Side-chain replacements in a nanobody modelled against a bacterial DZANK-type domain-containing protein

Target sequence: MAVCNRCGKEMSDASVTTCEGNDSVTYPDGKALPTVPYDPGRLHLPKWFRCPDCNVVPGGRHHSNCDQEYCPNCGGQLISCDCFDAV

Starting nanobody (VHH) sequence: QVQLQESGGGLVAAGGSLRLSCAASGNISSILMEGWYRQAPGKERELVASINRNGITSYADSVKGRFTISRDNAKNTVYLAMASLKPEDTAVYYCAALRRGSGSYPYESEEDIYYWGQGTQVTVSS

The two are predicted to dock like this:
């Protein structure tokens, strides 16, 4: 299975509930915003359902490169949004 | 542009077994997770079982120990093996695939973020 390159934990390990250290997003201009925690309701999934990409529990912080993590600045997908382009 | 085709439903006596199949075609790389939902008459659709691209499975409490989800990547087909069937398992079973995130957060309906099959009826007689 996959190991998160931020926290070093195995994502398939059910005892791993969150990515420790994913507290904020820092943008090229130096702005820092709190990360958006995993919410299964956005996917129409039960309240107990772990993230289908990175396997964190509801309310946990997403592991690195999770495609279900949202950008706290724009609300789009964090890994693909334009907020990291220099202006 | 993913099509899902279910098969394997039918009528079975209580205590019996069935295996449902869901063949996926089209842009399969756009799928994050596949699963089975069911809807009984007059009830809301409910998640039964799921399997993500990493092989992690999840089950509703009502089917744990009786149902097994698996995937054959060579055939792009997901299976739901149902054993020890009960009359309360009677429902239309739908194959569904959760689309990978696209950088758009305003999607609010299941039809915007999931691909759905047409459904297959499972009827368990007492």
């Amino acid at each position: 299975m996959a190991v998160c390159n931020r926290c070093g934990k195995e994502m398939s390990d059910a005892s791993v509930t969150t990515c420790e250290g994913n507290d904020s997003v820092t943008y090229p201009d130096g702005k820092a915003l709190p990360t958006v925690p995993y919410d299964p309701g956005r996917l129409h999934l039960p309240k107990w359902f772990r993230c289908p990409d990175c396997n964190v529990v509801p309310g946990g912080r997403h592991h690195s490169n999770c495609d279900q993590e949202y950008c706290p600045n724009c609300g789009g997908q964090l890994i693909s949004c334009d907020c990291f382009d220099a202006v | 542009q993913v099509q899902l085709q279910e098969s394997g439903g039918g009528l079975v006596a209580a205590g019996g077994s069935l295996r449902l199949s869901c063949a996926a075609s089209g842009n399969i790389s756009s799928i994050l997770m596949e699963g089975w939902y069911r809807q009984a008459p007059g009830k809301e659709r409910e998640l039964v079982a799921s399997i993500n691209r990493n092989g992690i499975t999840s089950y509703a409490d009502s089917v744990k120990g009786r149902f097994t989800i698996s995937r054959d990547n060579a055939k792009n087909t997901v299976y739901l093996a149902m054993a020890s069937l009960k009359p309360e398992d009677t429902a239309v079973y739908y194959c569904a695939a959760l689309r990978r995130g696209s950088g758009s957060y305003p999607y609010e309906s299941e039809e915007d973020i999931y691909y759905w099959g047409q459904g297959t009826q499972v009827t368990v007689s007492s």

Residues were numbered sequentially along each chain, without an antibody numbering scheme. The site lay mainly in the target's loops. In the starting complex, binder M33, L47, S50 and S58 surrounded target F49, while binder L32, M33 and L98 met target P52. The rest of CDR3 reached target L43, H44, D67, G75 and Q77.

All structures and changes in binding were computed from predicted interfaces, and none was measured. Each candidate was built from, and compared with, the best design up to that point, called the template.

(1) G101L with Y114R, applied to the starting binder, yielded about the same predicted binding. Both positions lay in CDR3. Binder G101 had offered only a backbone hydrogen bond to target Q77; leucine kept it and added packing against target D67, Q68, Y70 and Q77. Binder R114 retained the tyrosine's hydrogen bond to the target L43 backbone but lost its packing there. Gain and loss may have cancelled, and the template was unchanged.

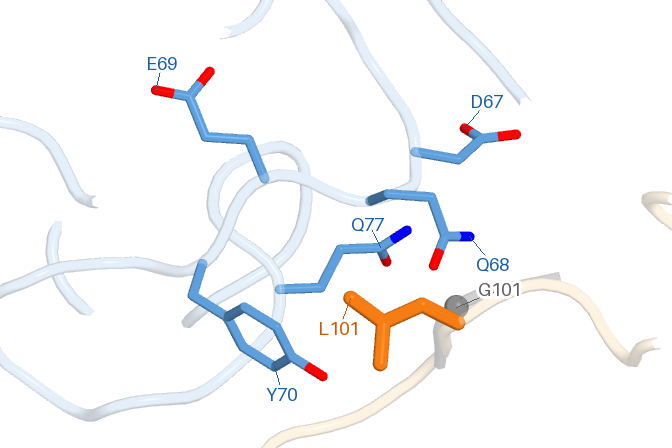
G101L beside target D67, Q68, Y70 and Q77, with the old side chain in gray, the new one in orange and target residues in blue. Dashes in these pictures mark polar contacts in a single prediction; a bond that most other predictions lack is treated as absent in the text.

(2) Binding was examined for the CDR2 replacement S58R, and the prediction was a loss relative to the template. Like the serine, binder R58 lay against target F49. It added a hydrogen bond to target N55 but brought its positive charge close to target R50. Repulsion probably outweighed the new bond, and serine was kept.

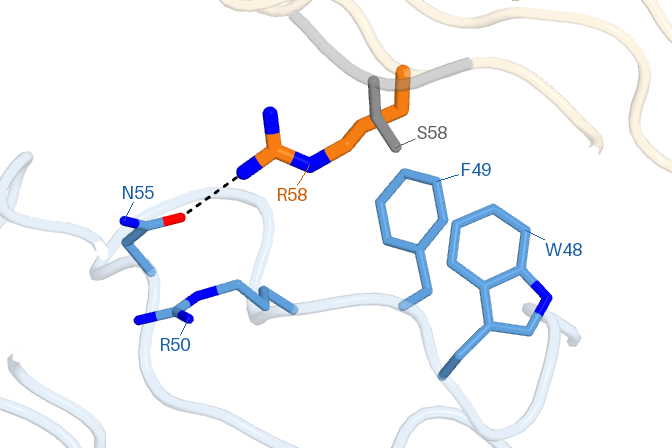
S58R with target F49, R50 and N55.

(3) Bearing R100N and I113S in CDR3, the binder was predicted to bind less strongly. Neutral N100 gave up the arginine's salt bridge to target D67, although binder R53 formed one instead. Binder S113 only grazed target H44, where isoleucine had packed against both L43 and H44, and binder M33 lost target L45. Either shortened side chain could have been responsible, and neither was retained.

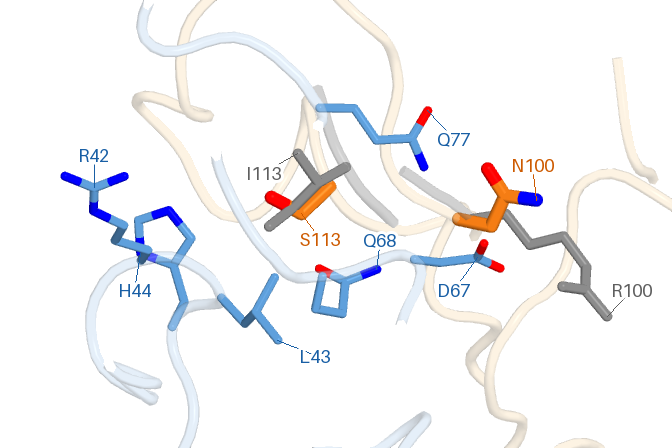
R100N and I113S with target L43, H44, D67 and Q68.

(4) Swapped into the template, G101L with the CDR3 replacement S109Y did not appreciably alter modelled binding. Binder L101 repeated its contacts from candidate 1, and binder S104 gained a backbone hydrogen bond to target G76. Tyrosine at 109, like serine, only brushed target H44. The extra contacts brought no net benefit, so the template stood.

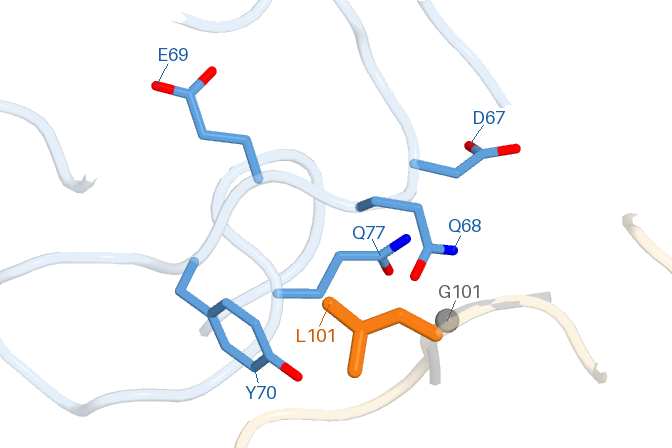
G101L with target D67, Q68, Y70 and Q77.

(5) Following G101M, the binder was expected to bind more tightly. Methionine preserved the backbone hydrogen bond to target Q77 and packed against target Q68, Y70 and Q77, which glycine could not do. Its flexible, unbranched side chain may have fitted this surface better than leucine, although their similar contacts did not explain the difference. This candidate became the template.

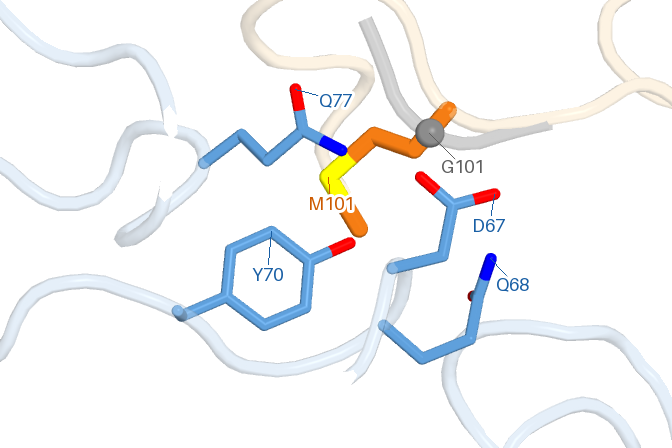
G101M with target Q68, Y70 and Q77.

(6) M101R with I113Y yielded a looser binder in the model. Binder R101 kept the contacts with target Q77 and Y70 and hydrogen-bonded to the latter, but no longer packed on Q68. Binder Y113 extended beyond the isoleucine's contact with target L43, hydrogen-bonding to target Y70 and the R42 backbone. Binder M33 again lost target L45. The new polar bonds apparently did not repay the lost packing, and both replacements were dropped.

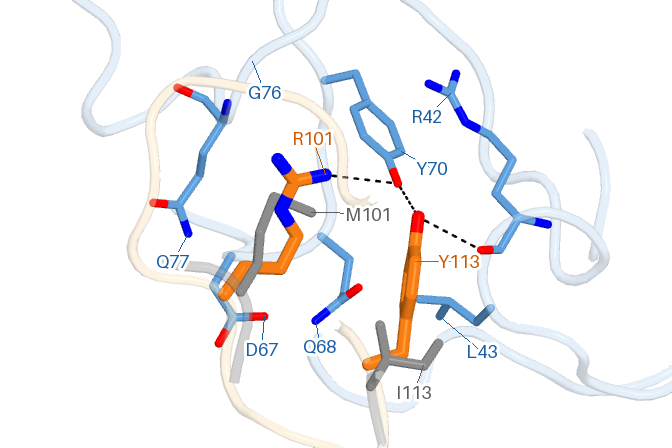
M101R and I113Y with target R42, L43, Q68, Y70 and Q77.

(7) For the CDR3 pair S104G and I113L, the computed result was a gain over the template. Binder S104 had only skimmed target G75, G76 and Q77, whereas glycine formed a backbone-to-backbone hydrogen bond with Q77, perhaps because it let the loop bend more freely. Leucine at 113 preserved the nonpolar contact with target L43, and binder R53 gained a salt bridge to target D67. The two replacements were not tested separately, and both were carried forward.

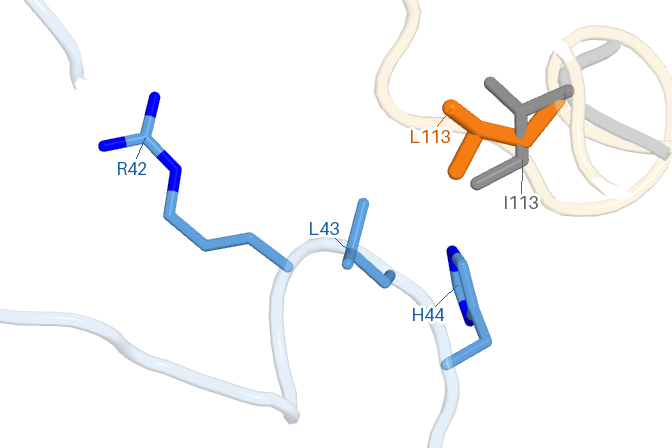
I113L with target R42, L43 and H44.

(8) Bearing R53Y in CDR2 and Y105L in CDR3, the binder had essentially unchanged predicted strength. Binder Y53 exchanged salt bridges to target D53 and D67 for packing and a hydrogen bond with D53. Binder L105 lost the tyrosine's contacts with target C74 and G75. Binder R100 also lost its salt bridge, and the backbone bond of binder M101 moved from target Q77 to D67. These salt bridges therefore appeared dispensable here. The template was kept.

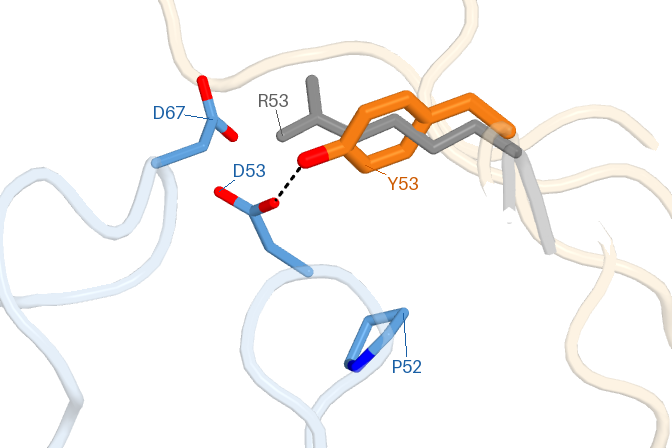
R53Y with target P52, D53 and D67.

(9) Introduced together, G104S and L113Y impaired predicted binding. The restored binder S104 bonded to the backbone of target G76 instead of Q77 and touched C81. Binder Y113 spread from target L43 to R42 and H44 and hydrogen-bonded to Y70, while binder M33, R53 and E108 lost contacts with target L45, D67 and H44, respectively. As in candidate 6, the bulky ring may have disturbed its surroundings, but it was never tested alone. Neither replacement was adopted.

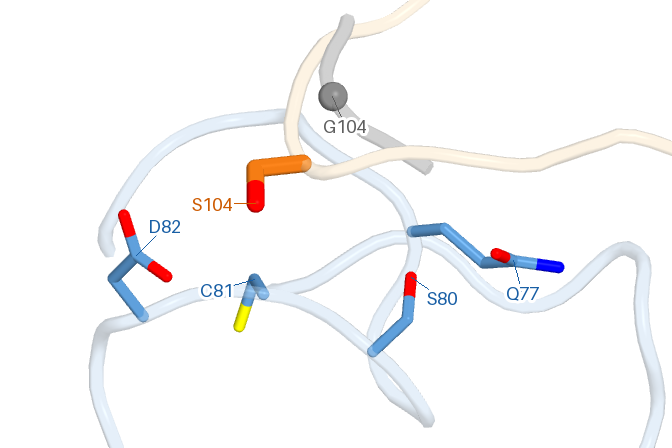
G104S with target Q77, S80 and C81.

(10) Following I56P in CDR2 and L98V in CDR3, the binder was expected to bind about as tightly as the template. Binder P56 traded packing on target S12 and N55 for M1. The shorter V98 withdrew from target P52 and scarcely reached L43, while binder N52 gained packing on P52, possibly compensating. Binder R53 lost both salt bridges, and binder L32 lost target D53. The template remained in place.

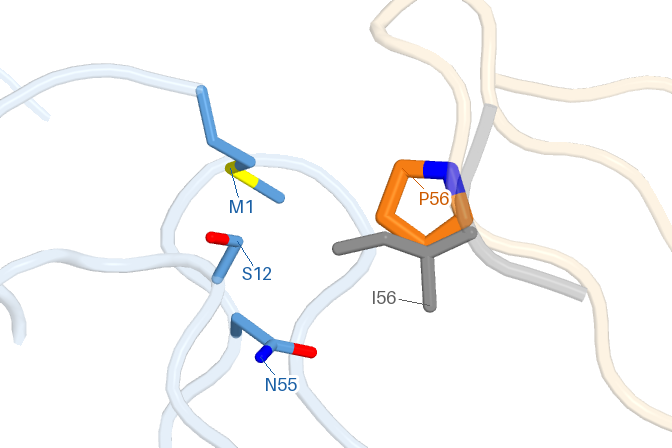
I56P with target M1, S12 and N55.

(11) M101D with G103R, both in CDR3, yielded weaker predicted binding. Binder D101 made no stable contact, forfeiting the methionine's packing and backbone bond. A short, charged side chain was probably ill-suited to covering target Y70 near the acidic D67. Binder R103, like glycine, scarcely met the target, and binder I56 and P106 lost packing on target N55 and Y70. The pair was discarded.

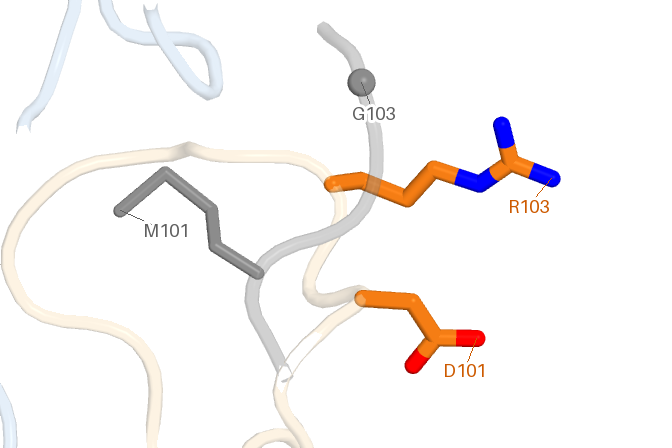
G103R and M101D, with the old binder laid onto the new pose and no target residue close enough to be drawn.

(12) With L32V in CDR1 and N54D in CDR2, the modelled result was a loss relative to the template. Binder L32 had spanned target P52, D53 and Q68, but the shorter valine reached only D53. Position 54 made marginal contact before and after, and binder R53 lost both salt bridges. The template was retained.

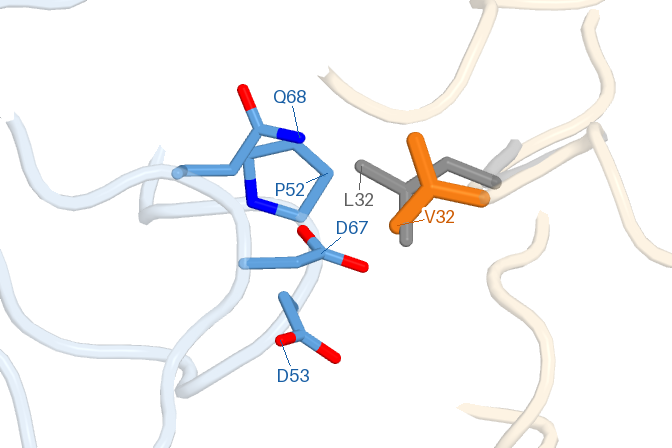
L32V with target P52, D53 and Q68.

(13) Bearing N54D alone, the binder was predicted to bind with about the same strength. Binder D54 lay at the fringe of target D53, much as asparagine had, and binder R53 again lost both salt bridges. This implicated L32V and its reduced packing in the loss seen for candidate 12. N54D was not carried forward.

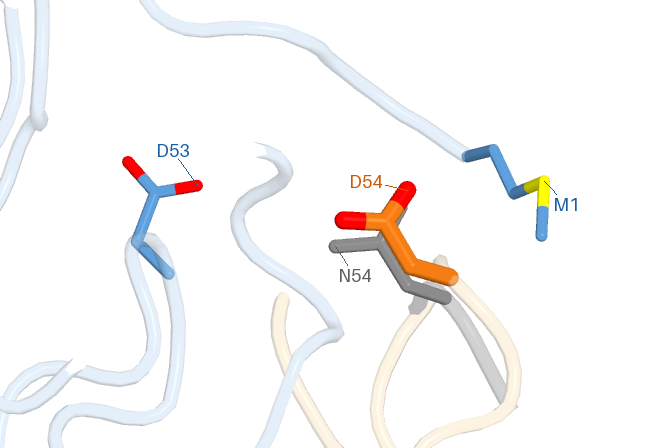
N54D with target M1 and D53.

(14) Swapped into the template, R100G and Y114F reduced computed binding. Binder G100 lost the salt bridge to target D67 and made no other stable contact. Binder F114, lacking the tyrosine hydroxyl, no longer hydrogen-bonded to the target L43 backbone. Binder M33 lost target L45, and binder M101 lost its bond to target Q77. The cost could not be divided between the replacements, and both were dropped.

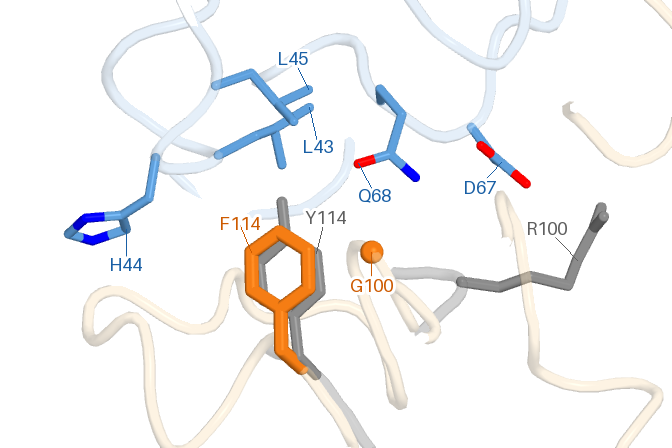
Y114F and R100G with target L43, H44, D67 and Q68.

(15) Following L32R and the CDR3 replacement P106V, the binder was expected to bind far less tightly. Binder R32 left the leucine's site on target P52, D53 and Q68 and formed a salt bridge with D67, while binder R53 lost its own bridge to that residue. Binder V106 packed on target Y70 and G76 as proline had. Lost packing at 32 was the likelier cause, consistent with candidate 12, although removing proline could also have loosened CDR3. The template stood.

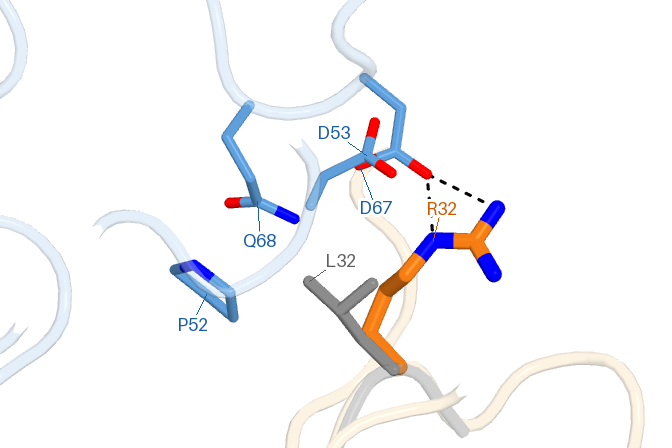
L32R with target P52, D53, D67 and Q68.

(16) N54I with M101V, applied to the template, yielded looser predicted binding. Binder I54 gained packing on target M11 and S12, where asparagine had made little contact with the target at all. Binder V101 held target Q77 but, presumably being too short, lost Q68 and Y70. Binder R53 also lost its bridge to target D67. Neither replacement was kept.

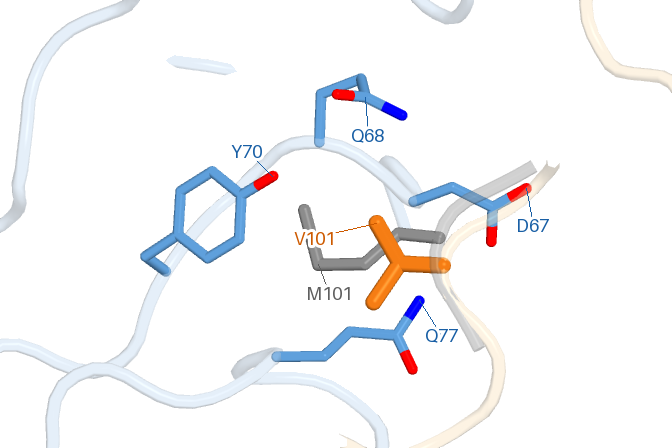
M101V with target Q68, Y70 and Q77.

(17) For N54D with the CDR3 replacement S102D, the prediction was parity with the template. Binder positions 54 and 102 only grazed target D53 and Q77, respectively, before and after. The added negative charges were probably too peripheral to matter, and the template was unchanged.

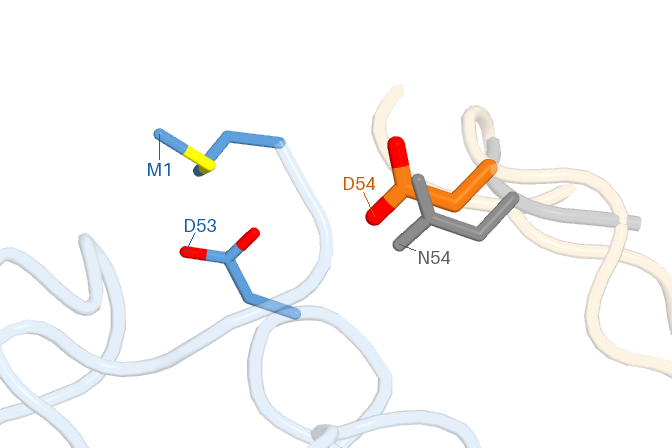
N54D with target M1 and D53.

(18) Bearing G103S and Y114W, the binder bound less strongly in the model. Binder S103 lost the glycine's faint contact with target Q77 and S80. Binder W114 kept the hydrogen bond to target L43 and added packing on L45. Binder R100 and P106 gained contacts with target D53 and Q77, but binder R53 lost target D67, and binder M101 lost its Q68 packing and Q77 backbone bond. Disturbance around 101 may have outweighed the gains, and the pair was set aside.

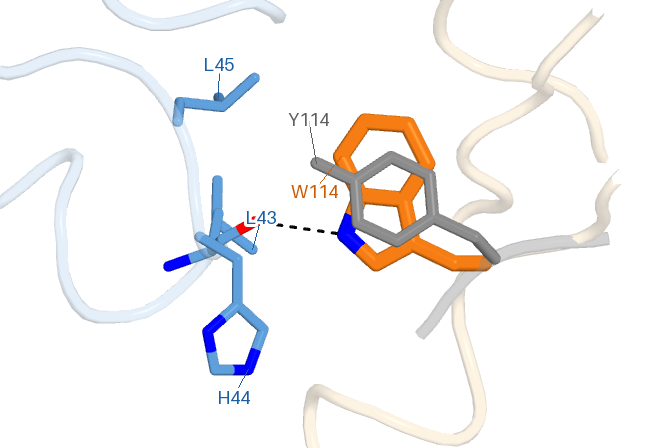
Y114W with target L43, H44 and L45.

(19) Swapped into the template, E108R and Y114R in CDR3 boosted predicted binding. Binder R108 made no stable contact, losing the glutamate's backbone bond to target H44, while R114 preserved the bond to the target L43 backbone. Binder M101 and G104 gained backbone hydrogen bonds to target D67 and S80, and binder Y107 packed on target L43. Binder R53 and R100 lost their salt bridges. The gain seemed to arise indirectly, from CDR3 settling differently, and could not be assigned to either replacement. Both were retained.

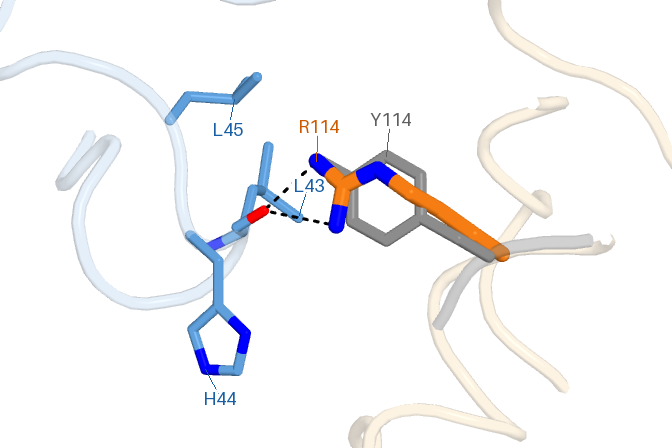
Y114R with target L43, H44 and L45.

Candidate 19 was the best design overall. It carried G101M, S104G, E108R, L113 in place of I113, and Y114R, and was predicted to bind far better than the starting nanobody, with a confidently modelled interface.

Final sequence: QVQLQESGGGLVAAGGSLRLSCAASGNISSILMEGWYRQAPGKERELVASINRNGITSYADSVKGRFTISRDNAKNTVYLAMASLKPEDTAVYYCAALRRMSGGYPYRSEEDLRYWGQGTQVTVSS

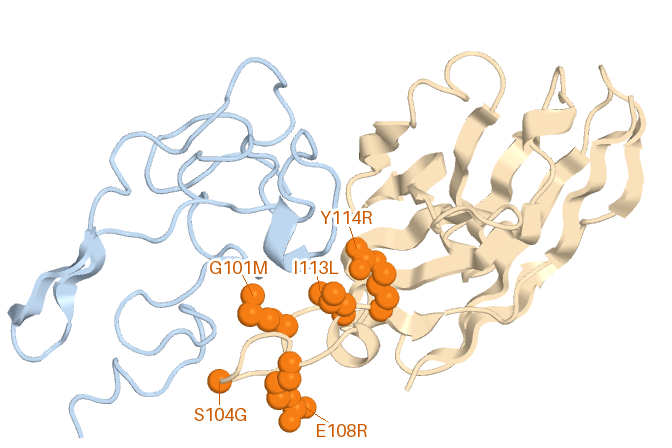
The whole final complex, with the target in pale blue, the binder in pale orange and side chains differing from the start as orange spheres.

The predictions favored a binder that covered the target's nonpolar surfaces and hydrogen-bonded to its backbone. Binder M33, L47, S50 and S58 enclosed target F49, and every candidate that lost the contact between binder M33 and target L45 fared worse. Leucine suited binder position 32, spanning target P52, D53 and Q68. Methionine suited 101, across target Q68, Y70 and Q77, and was the only replacement to improve predicted binding when tested alone. Glycine at 104 and leucine at 113, against target L43, were favored as a pair. Position 114 was best served by a hydrogen-bond donor to the target L43 backbone, either tyrosine or arginine, the latter favored together with R108.

The predictions argued against arginine at binder position 58, near target R50. With the caution that they were tested in pairs, they also disfavored valine or arginine at 32, short side chains at 100, valine or charged residues at 101, serine or tyrosine at 113, and phenylalanine or tryptophan at 114. Peripheral positions 54, 102 and 109 tolerated change with no predicted benefit. Salt bridges to target D53 and D67 were absent from the final design, and the predictions did not favor giving up packing to make them.